# A minibinder against an enterobacterial serine endoprotease

The binder covers a surface of strands and neighboring loops on a serine endoprotease from Enterobacteriaceae, where hydrophobic and aromatic side chains lie beside polar ones. The target sequence may represent just one domain of the enzyme.

Target sequence: MNLELQQSSQSQVDSSTIFSGIEGAEMSNKGQDKGVVVSSVKANSPAAQIGLKKGDVIIGANQQPVKNIAELRKILDSKPSVLALNIQRGDSSIYLLMQ

Starting design, 92 residues: SIRYFVLKLLGKAKDASEEAKQKVEEAINKLAELIKKLKPEQRERVNKDLFDFVNFLFDLEKKGEITEKDVKEILKRIEEITKKIEKVLANN

Modelled complex:
Amino acid sequence: MNLELQQSSQSQVDSSTIFSGIEGAEMSNKGQDKGVVVSSVKANSPAAQIGLKKGDVIIGANQQPVKNIAELRKILDSKPSVLALNIQRGDSSIYLLMQ
Amino acid sequence: SIRYFVLKLLGKAKDASEEAKQKVEEAINKLAELIKKLKPEQRERVNKDLFDFVNFLFDLEKKGEITEKDVKEILKRIEEITKKIEKVLANN
Repeated sequence: MNLELQQSSQSQVDSSTIFSGIEGAEMSNKGQDKGVVVSSVKANSPAAQIGLKKGDVIIGANQQPVKNIAELRKILDSKPSVLALNIQRGDSSIYLLMQ
Repeated sequence: SIRYFVLKLLGKAKDASEEAKQKVEEAINKLAELIKKLKPEQRERVNKDLFDFVNFLFDLEKKGEITEKDVKEILKRIEEITKKIEKVLANN
């Protein structure tokens, strides 16, 4: 338990440690409270099926801003009925819904 | 799922008529089936509309009390999204 407390600022985490519905994506903090970047997406994975792509930045979930992985985990720990992600993809806002 | 979220909110709508709730249940079941038929590109065209609907549902959940008027508004929004999806699926 003790070493696990250092994980909230990790540079990169596998998405399965956050939410099984987005397995197959590697995620890291973008830094400076600018969201969670998707650094890779495995082909034919759950993450790929919902539309996550390399370079996506998760900036919101369920009407709450997402500044880092720790905030995303907090939203998911509430076990919401649906996960609604706001994604920055280049200059565009992308909206993804998870069952 | 969106369907489960809607049904959860209907369970909280104690003062709404059973007729209004039944209409919503039928509508969300239909919408859920239509969503399954969307190809990835088609889904991208309606993601914003579905996202906005989910945000509306979160706003209702935060309010606590769900009235007959709220149930009718849920129905109206489901029907609007259904029409958009049917048009996307009929893209010939």

All structures are computed, and each mutation's effect comes from comparing how well modelled interfaces score, so nothing here is measured.

At the start, the binder's helix 3 runs across target strand residues A84, L85, Y95 and L97 and on to the loop holding N62 and Q63. Its N-terminus and helix 1 meet target S81, V82 and Q99. Each round mutates the baseline, the best design so far, and is compared with it. Mutations always refer to binder residues.

## Round 1: P40L

P40L is predicted to leave binding about the same. The proline, in helix 3, has no steady target contact, while leucine just grazes target A48, Q49, I50 and G51. That light touch brings no clear gain here, and the starting design remains the baseline.

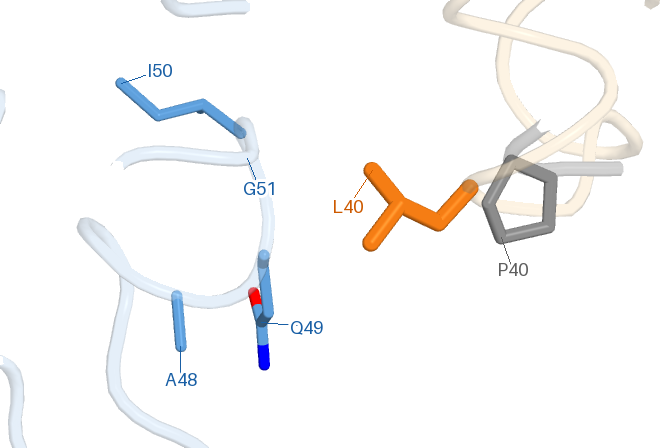
P40L beside target A48, Q49, I50 and G51, with the old side chain in gray, the new one in orange and target residues in blue. Here and below, any dashes link polar atoms that lie close in one sampled model; some don't hold up in repeat predictions, and the text doesn't count them.

## Round 2: R43F and F51N

Together, R43F and F51N are predicted to diminish binding sharply, and both are dropped. In the baseline, binder R43 only brushes target L97, whereas F51 rests on target A84, L85 and Y95. The mutant cannot be placed with confidence. Replacing an aromatic ring with a small amide on this hydrophobic patch is the likelier cause, though neither mutation is tested alone.

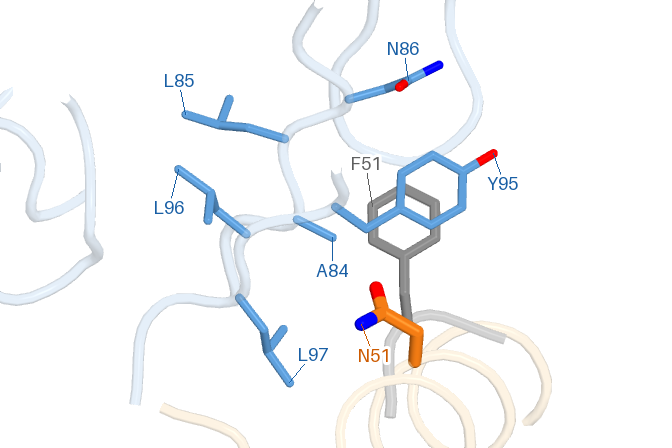
F51N with target A84, L85, N86, Y95, L96 and L97.

## Round 3: R43Q and F58M

The pair R43Q and F58M is predicted to boost binding and becomes the baseline. Glutamine at 43 gives up arginine's faint contact with target L97. Methionine at 58 still lies against target N62 and Q63 but loses phenylalanine's contact with V82. A flexible side chain may suit this loop better than a rigid ring, but the gain could come from either mutation.

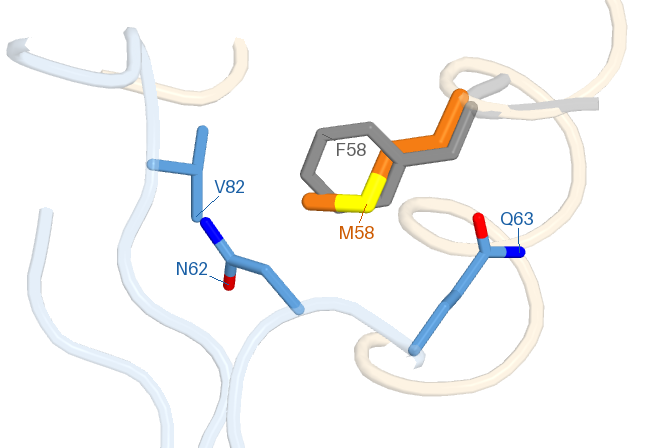
F58M with target N62, Q63 and V82.

## Round 4: K48V and M58R

A steep fall in predicted binding follows K48V with M58R, so neither is kept. Binder K48 normally lies against target Y95, and M58 against N62 and Q63; the mutant has no reliable placement. Valine is shorter than lysine and less suited to a helix, and arginine brings charge to a packing position. Either could be responsible.

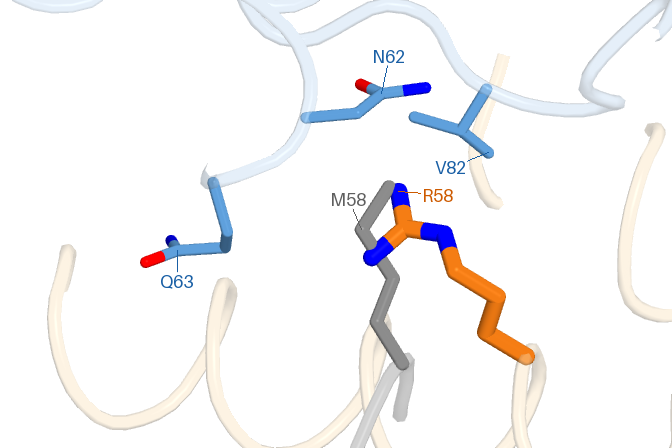
M58R with target N62, Q63 and V82.

## Round 5: I2E and V46L

I2E and V46L are predicted to diminish binding greatly and are discarded. Binder I2, in helix 1, sits against target V82, while glutamate only skims L97 and Q99. Position 46 has no steady target contact with either side chain. Losing a hydrophobic partner for V82 is a plausible cause, although V46L could disturb the binder's own packing.

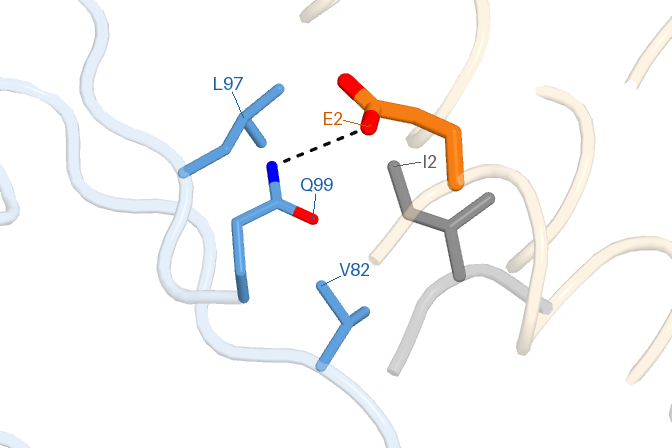
I2E with target V82, L97 and Q99.

## Round 6: N47Y

On its own, N47Y is predicted to diminish binding heavily, so asparagine stays. Binder N47 hydrogen-bonds to the backbone of target Y95. Tyrosine loses that bond and only brushes Y95, L96 and L97, and binder S1 also leaves target Q99. The strand backbone here seems to call for a compact polar partner.

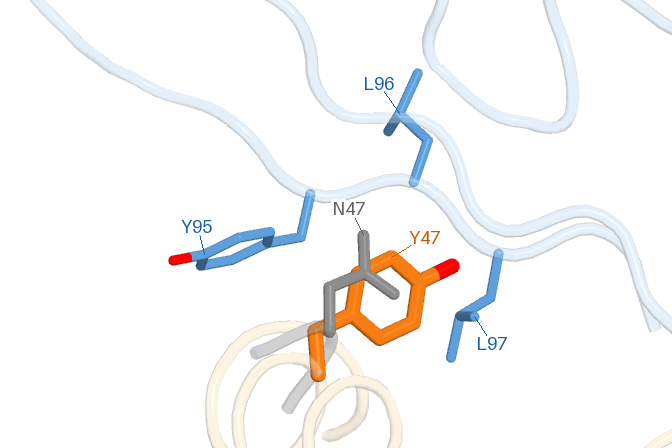
N47Y with target Y95, L96 and L97.

## Round 7: D59N

Predicted binding is essentially unchanged by D59N, which is not carried forward. Both aspartate and asparagine hydrogen-bond to target Q63, although the mutant loses the contact between binder S1 and target Q99. This suggests that Q63 does not need a negative charge on its partner.

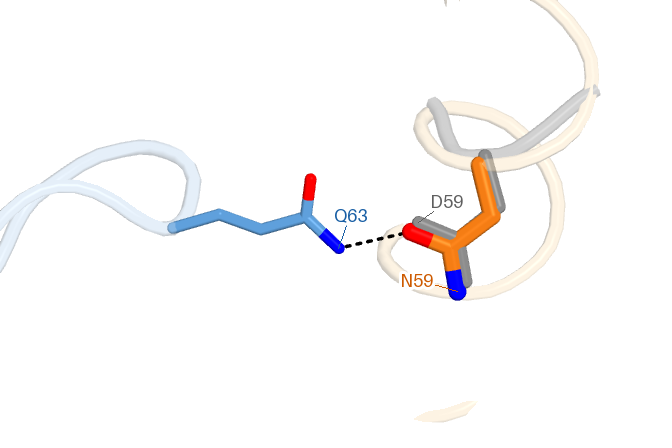
D59N with target Q63.

## Round 8: Y4D and N91Q

Y4D with N91Q is predicted to boost binding, and both join the baseline. Position 4 is in helix 1 and position 91 is in the C-terminal loop. Neither has a steady target contact before or after, so contacts do not explain the gain. Aspartate can stabilize the start of a helix, but that is only one possibility.

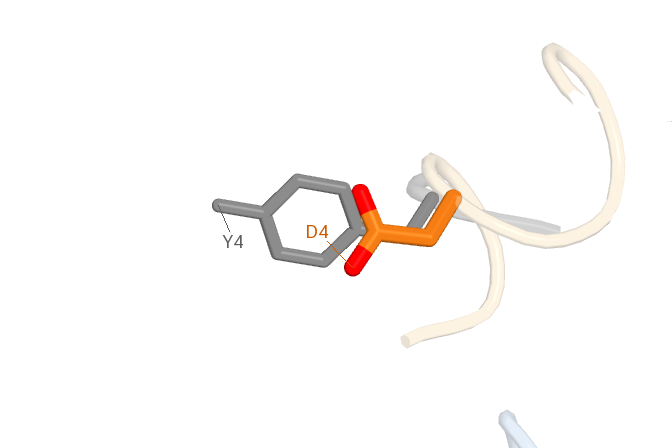
Y4D, with no target residue close enough to be drawn.

## Round 9: P40L

On the present baseline, P40L is predicted to boost binding and is adopted. As before, proline has no steady contact and leucine lightly touches target A48, Q49, I50 and G51. The contacts do not show why the outcome differs from round 1. The mutations adopted since then may alter how much this contact at the edge of the site is worth.

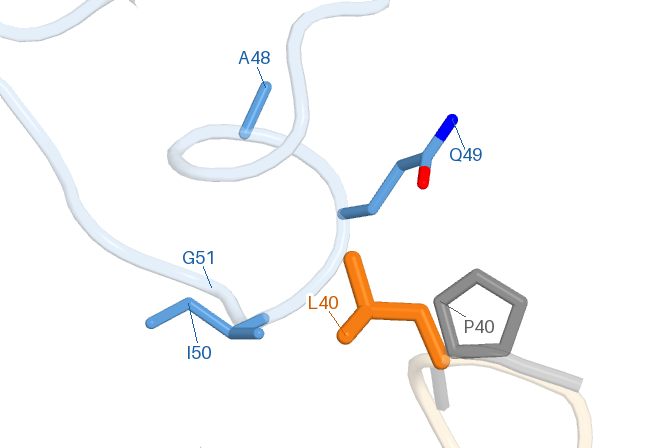
P40L with target A48, Q49, I50 and G51.

## Round 10: K8Y and N55R

Combining K8Y with N55R is predicted to diminish binding severely, and the baseline stands. Tyrosine at 8 loses lysine's slight contact with target S81. Arginine at 55 still touches target Q63, but the hydrogen bond from the binder's backbone is gone.

Binder I2 also loses its packing on target V82 and its backbone hydrogen bond to Q99, and F5 parts from S81. The losses span both contacting helices and cannot be assigned to one mutation.

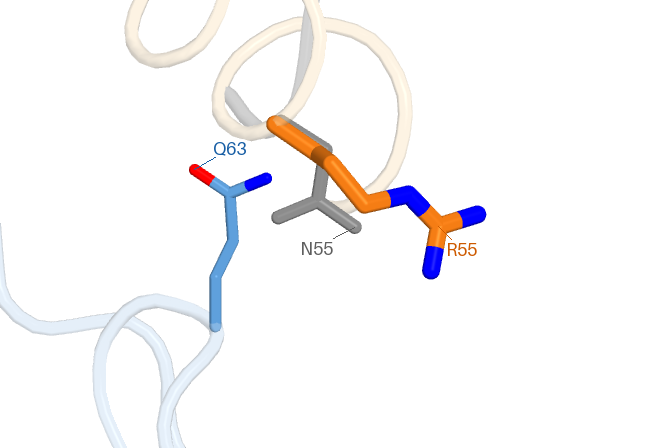
N55R with target Q63.

## Round 11: L40N

L40N is predicted to diminish binding, so leucine is retained. Asparagine loses the light contact with target A48 through G51, and binder I2 no longer rests on target V82. Like proline, asparagine makes no steady contact here, which suggests that leucine's longer nonpolar side chain helps by reaching this patch.

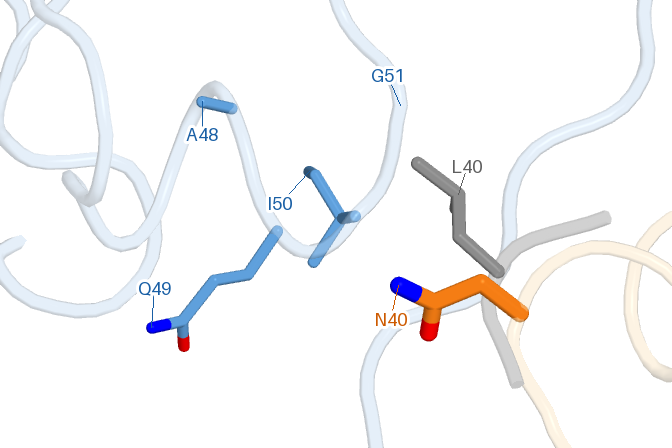
L40N with target A48, Q49, I50 and G51.

## Round 12: D4Y and M58L

Predicted binding drops far below the baseline with D4Y and M58L, and both are set aside. The restored tyrosine gains contact with target S81, and leucine meets N62 and Q63 as methionine does. However, binder I2 loses its contact with target V82 and its backbone bond to Q99. Either mutation might shift helix 1, and the added contact does not compensate.

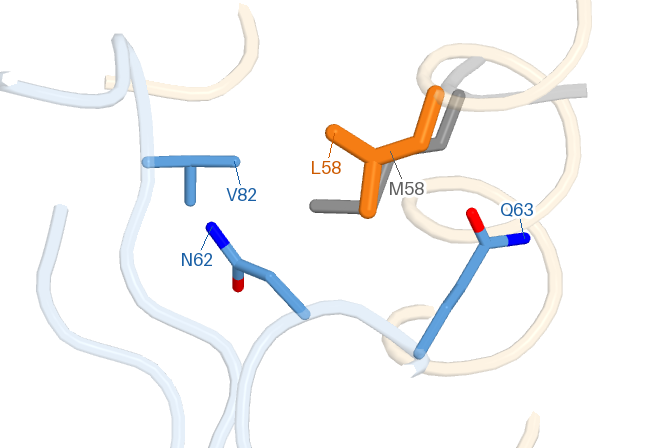
M58L with target N62, Q63 and V82.

## Round 13: N47W and K48V

N47W plus K48V is predicted to diminish binding drastically and is rejected. Binder N47 and K48 both lie against target Y95, with N47 also bonding to its backbone. The mutant yields no trustworthy binding geometry. Tryptophan probably fits poorly, as tyrosine does in round 6, but K48V is also present in round 4 and may contribute.

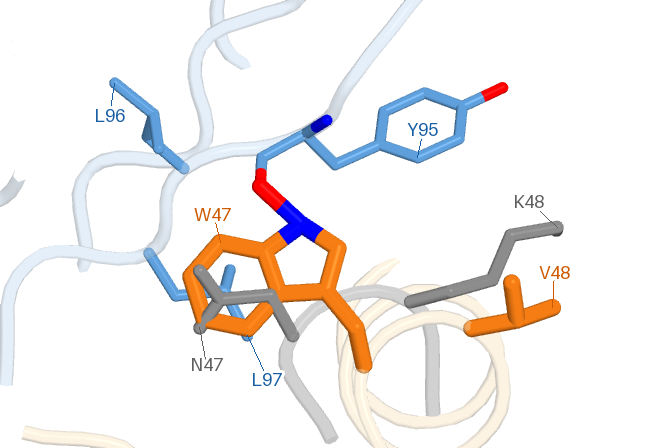
N47W and K48V with target Y95, L96 and L97.

## Round 14: F5Y and M58E

With F5Y and M58E, the design is predicted to bind much more weakly, and neither is kept. Tyrosine at 5 preserves phenylalanine's contacts with target S81 and V82, but glutamate at 58 only grazes N62 and Q63.

Binder L40 settles against target G51, while binder F51 loses L85, V54 loses L97, and I2 loses its backbone bond to Q99. A charge at 58 may unseat helix 3, though F5Y could share the blame.

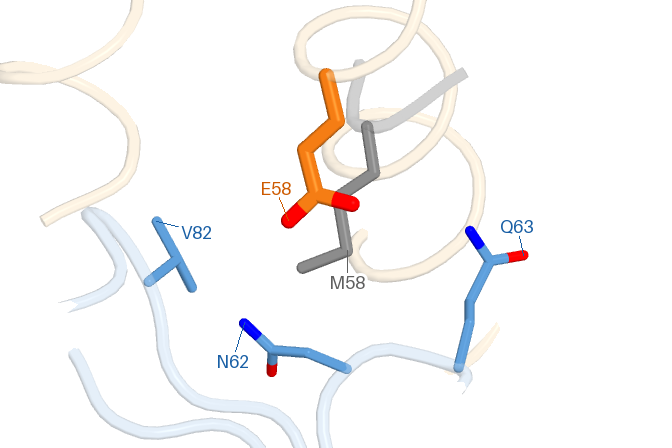
M58E with target N62, Q63 and V82.

## Round 15: D15N

D15N makes no appreciable difference to predicted binding, and the baseline keeps aspartate. This binder loop position has no steady target contact with either residue, so its charge appears to matter little to the interface.

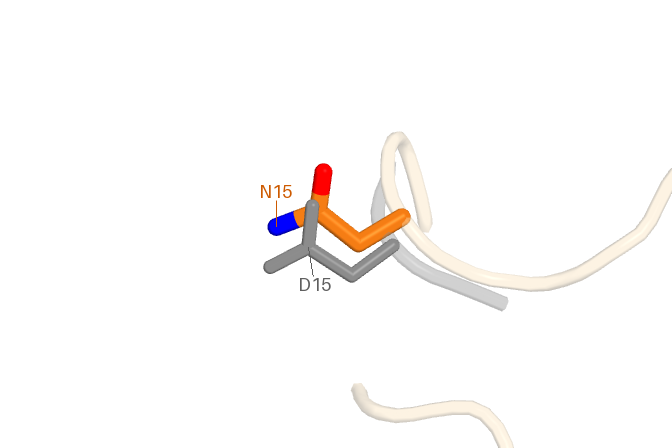
D15N, with no target residue near enough to be shown.

## Round 16: N55Q

Lengthening the side chain with N55Q is predicted to diminish binding, and asparagine remains. Glutamine keeps both the backbone hydrogen bond to target Q63 and the packing against it, so the contacts do not explain the loss. The extra methylene may simply fit less well.

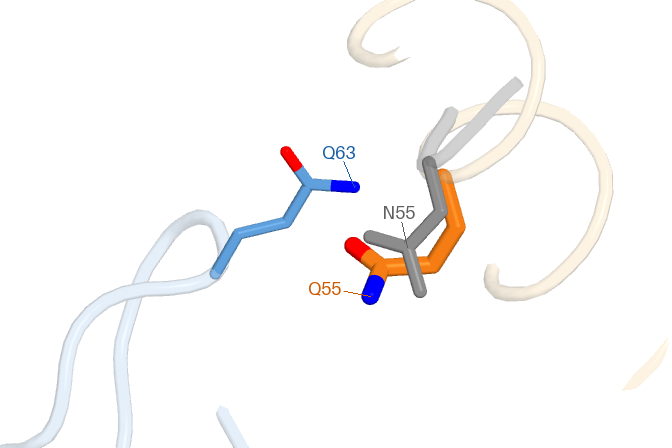
N55Q with target Q63.

## Round 17: N55S and D59S

N55S and D59S together are predicted to diminish binding and are not adopted. Serine at 55 keeps the backbone bond to target Q63 but no longer packs against it. Serine at 59 loses its hydrogen bond and scarcely reaches Q63, and binder F51 loses target L85. Serine may be too short at either position or both.

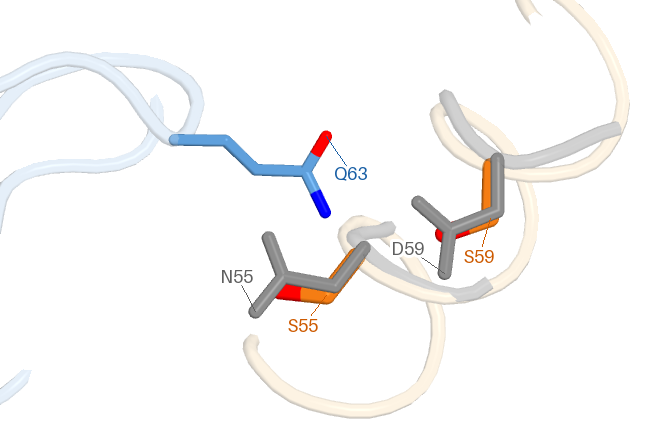
N55S and D59S with target Q63.

## Round 18: D59L

A large loss of predicted binding comes with D59L, so aspartate stays. Leucine's side chain cannot hydrogen-bond and only brushes target Q63, and binder F5 loses target V82. Since asparagine is tolerated and serine loses the bond, position 59 appears to need a polar group long enough to reach Q63.

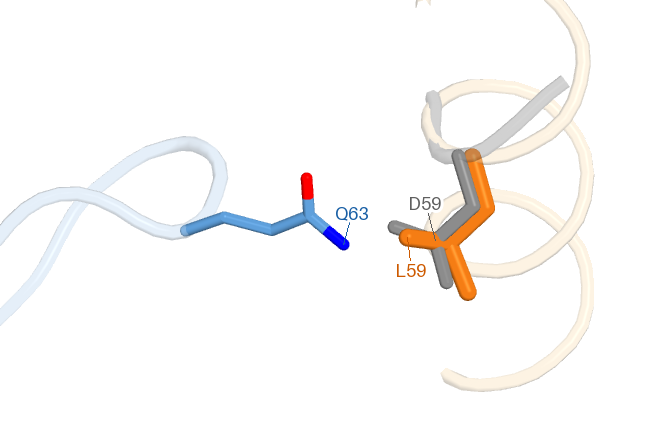
D59L with target Q63.

## Round 19: S1Q

S1Q is predicted to diminish binding substantially and is dropped. Glutamine keeps serine's backbone-to-backbone hydrogen bond with target S81 and adds packing on Q99, but binder F5 loses contact with S81. The larger residue may displace helix 1, although these small contact changes hardly account for so large a loss.

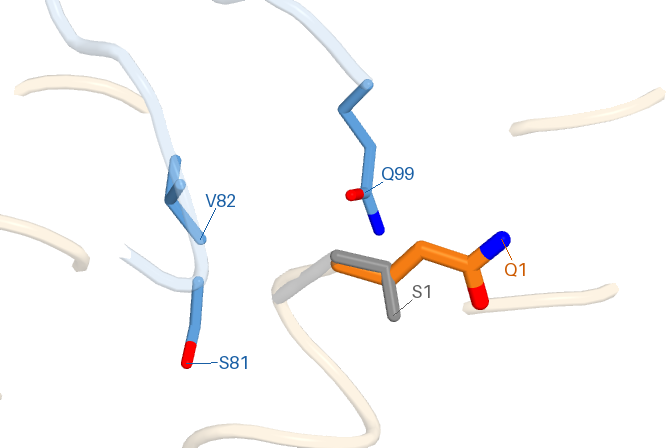
S1Q with target S81, V82 and Q99.

## The final design

The best design is the baseline from round 9, carrying Y4D, L40 from P40L, R43Q, F58M and N91Q. It is predicted to bind far better than the start, and its interface is modelled with confidence.

Final sequence: SIRDFVLKLLGKAKDASEEAKQKVEEAINKLAELIKKLKLEQQERVNKDLFDFVNFLMDLEKKGEITEKDVKEILKRIEEITKKIEKVLAQN

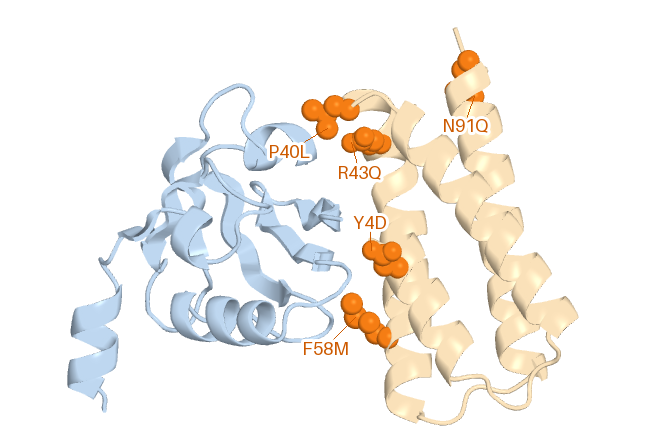
The final complex, with the target in pale blue, the binder in pale orange and side chains that differ from the start as orange spheres.

## What this target wants from a binder

The predictions favor a hydrophobic center, with binder F51 on target A84, L85 and Y95, binder L50 on L97, and V54 on V82 and L97. Beside it, compact N47 bonds to the backbone of target Y95 while the long K48 side chain rests on that residue.

Around target Q63, they favor asparagine at binder position 55, aspartate or asparagine at 59, and the retained K62 as hydrogen-bonding partners. Methionine is preferred at 58, though every comparison there includes a second mutation.

Near target S81, V82 and Q99, the favored arrangement is a small S1 followed by hydrophobic I2 and F5. Leucine at 40 helps once the other adopted mutations are present.

The predictions argue against an aromatic ring at 47, a longer side chain at 55, leucine at 59 and glutamine at 1. On the weaker evidence of paired mutations, they also disfavor charge at 2 or 58, valine at 48 and a small polar residue at 51.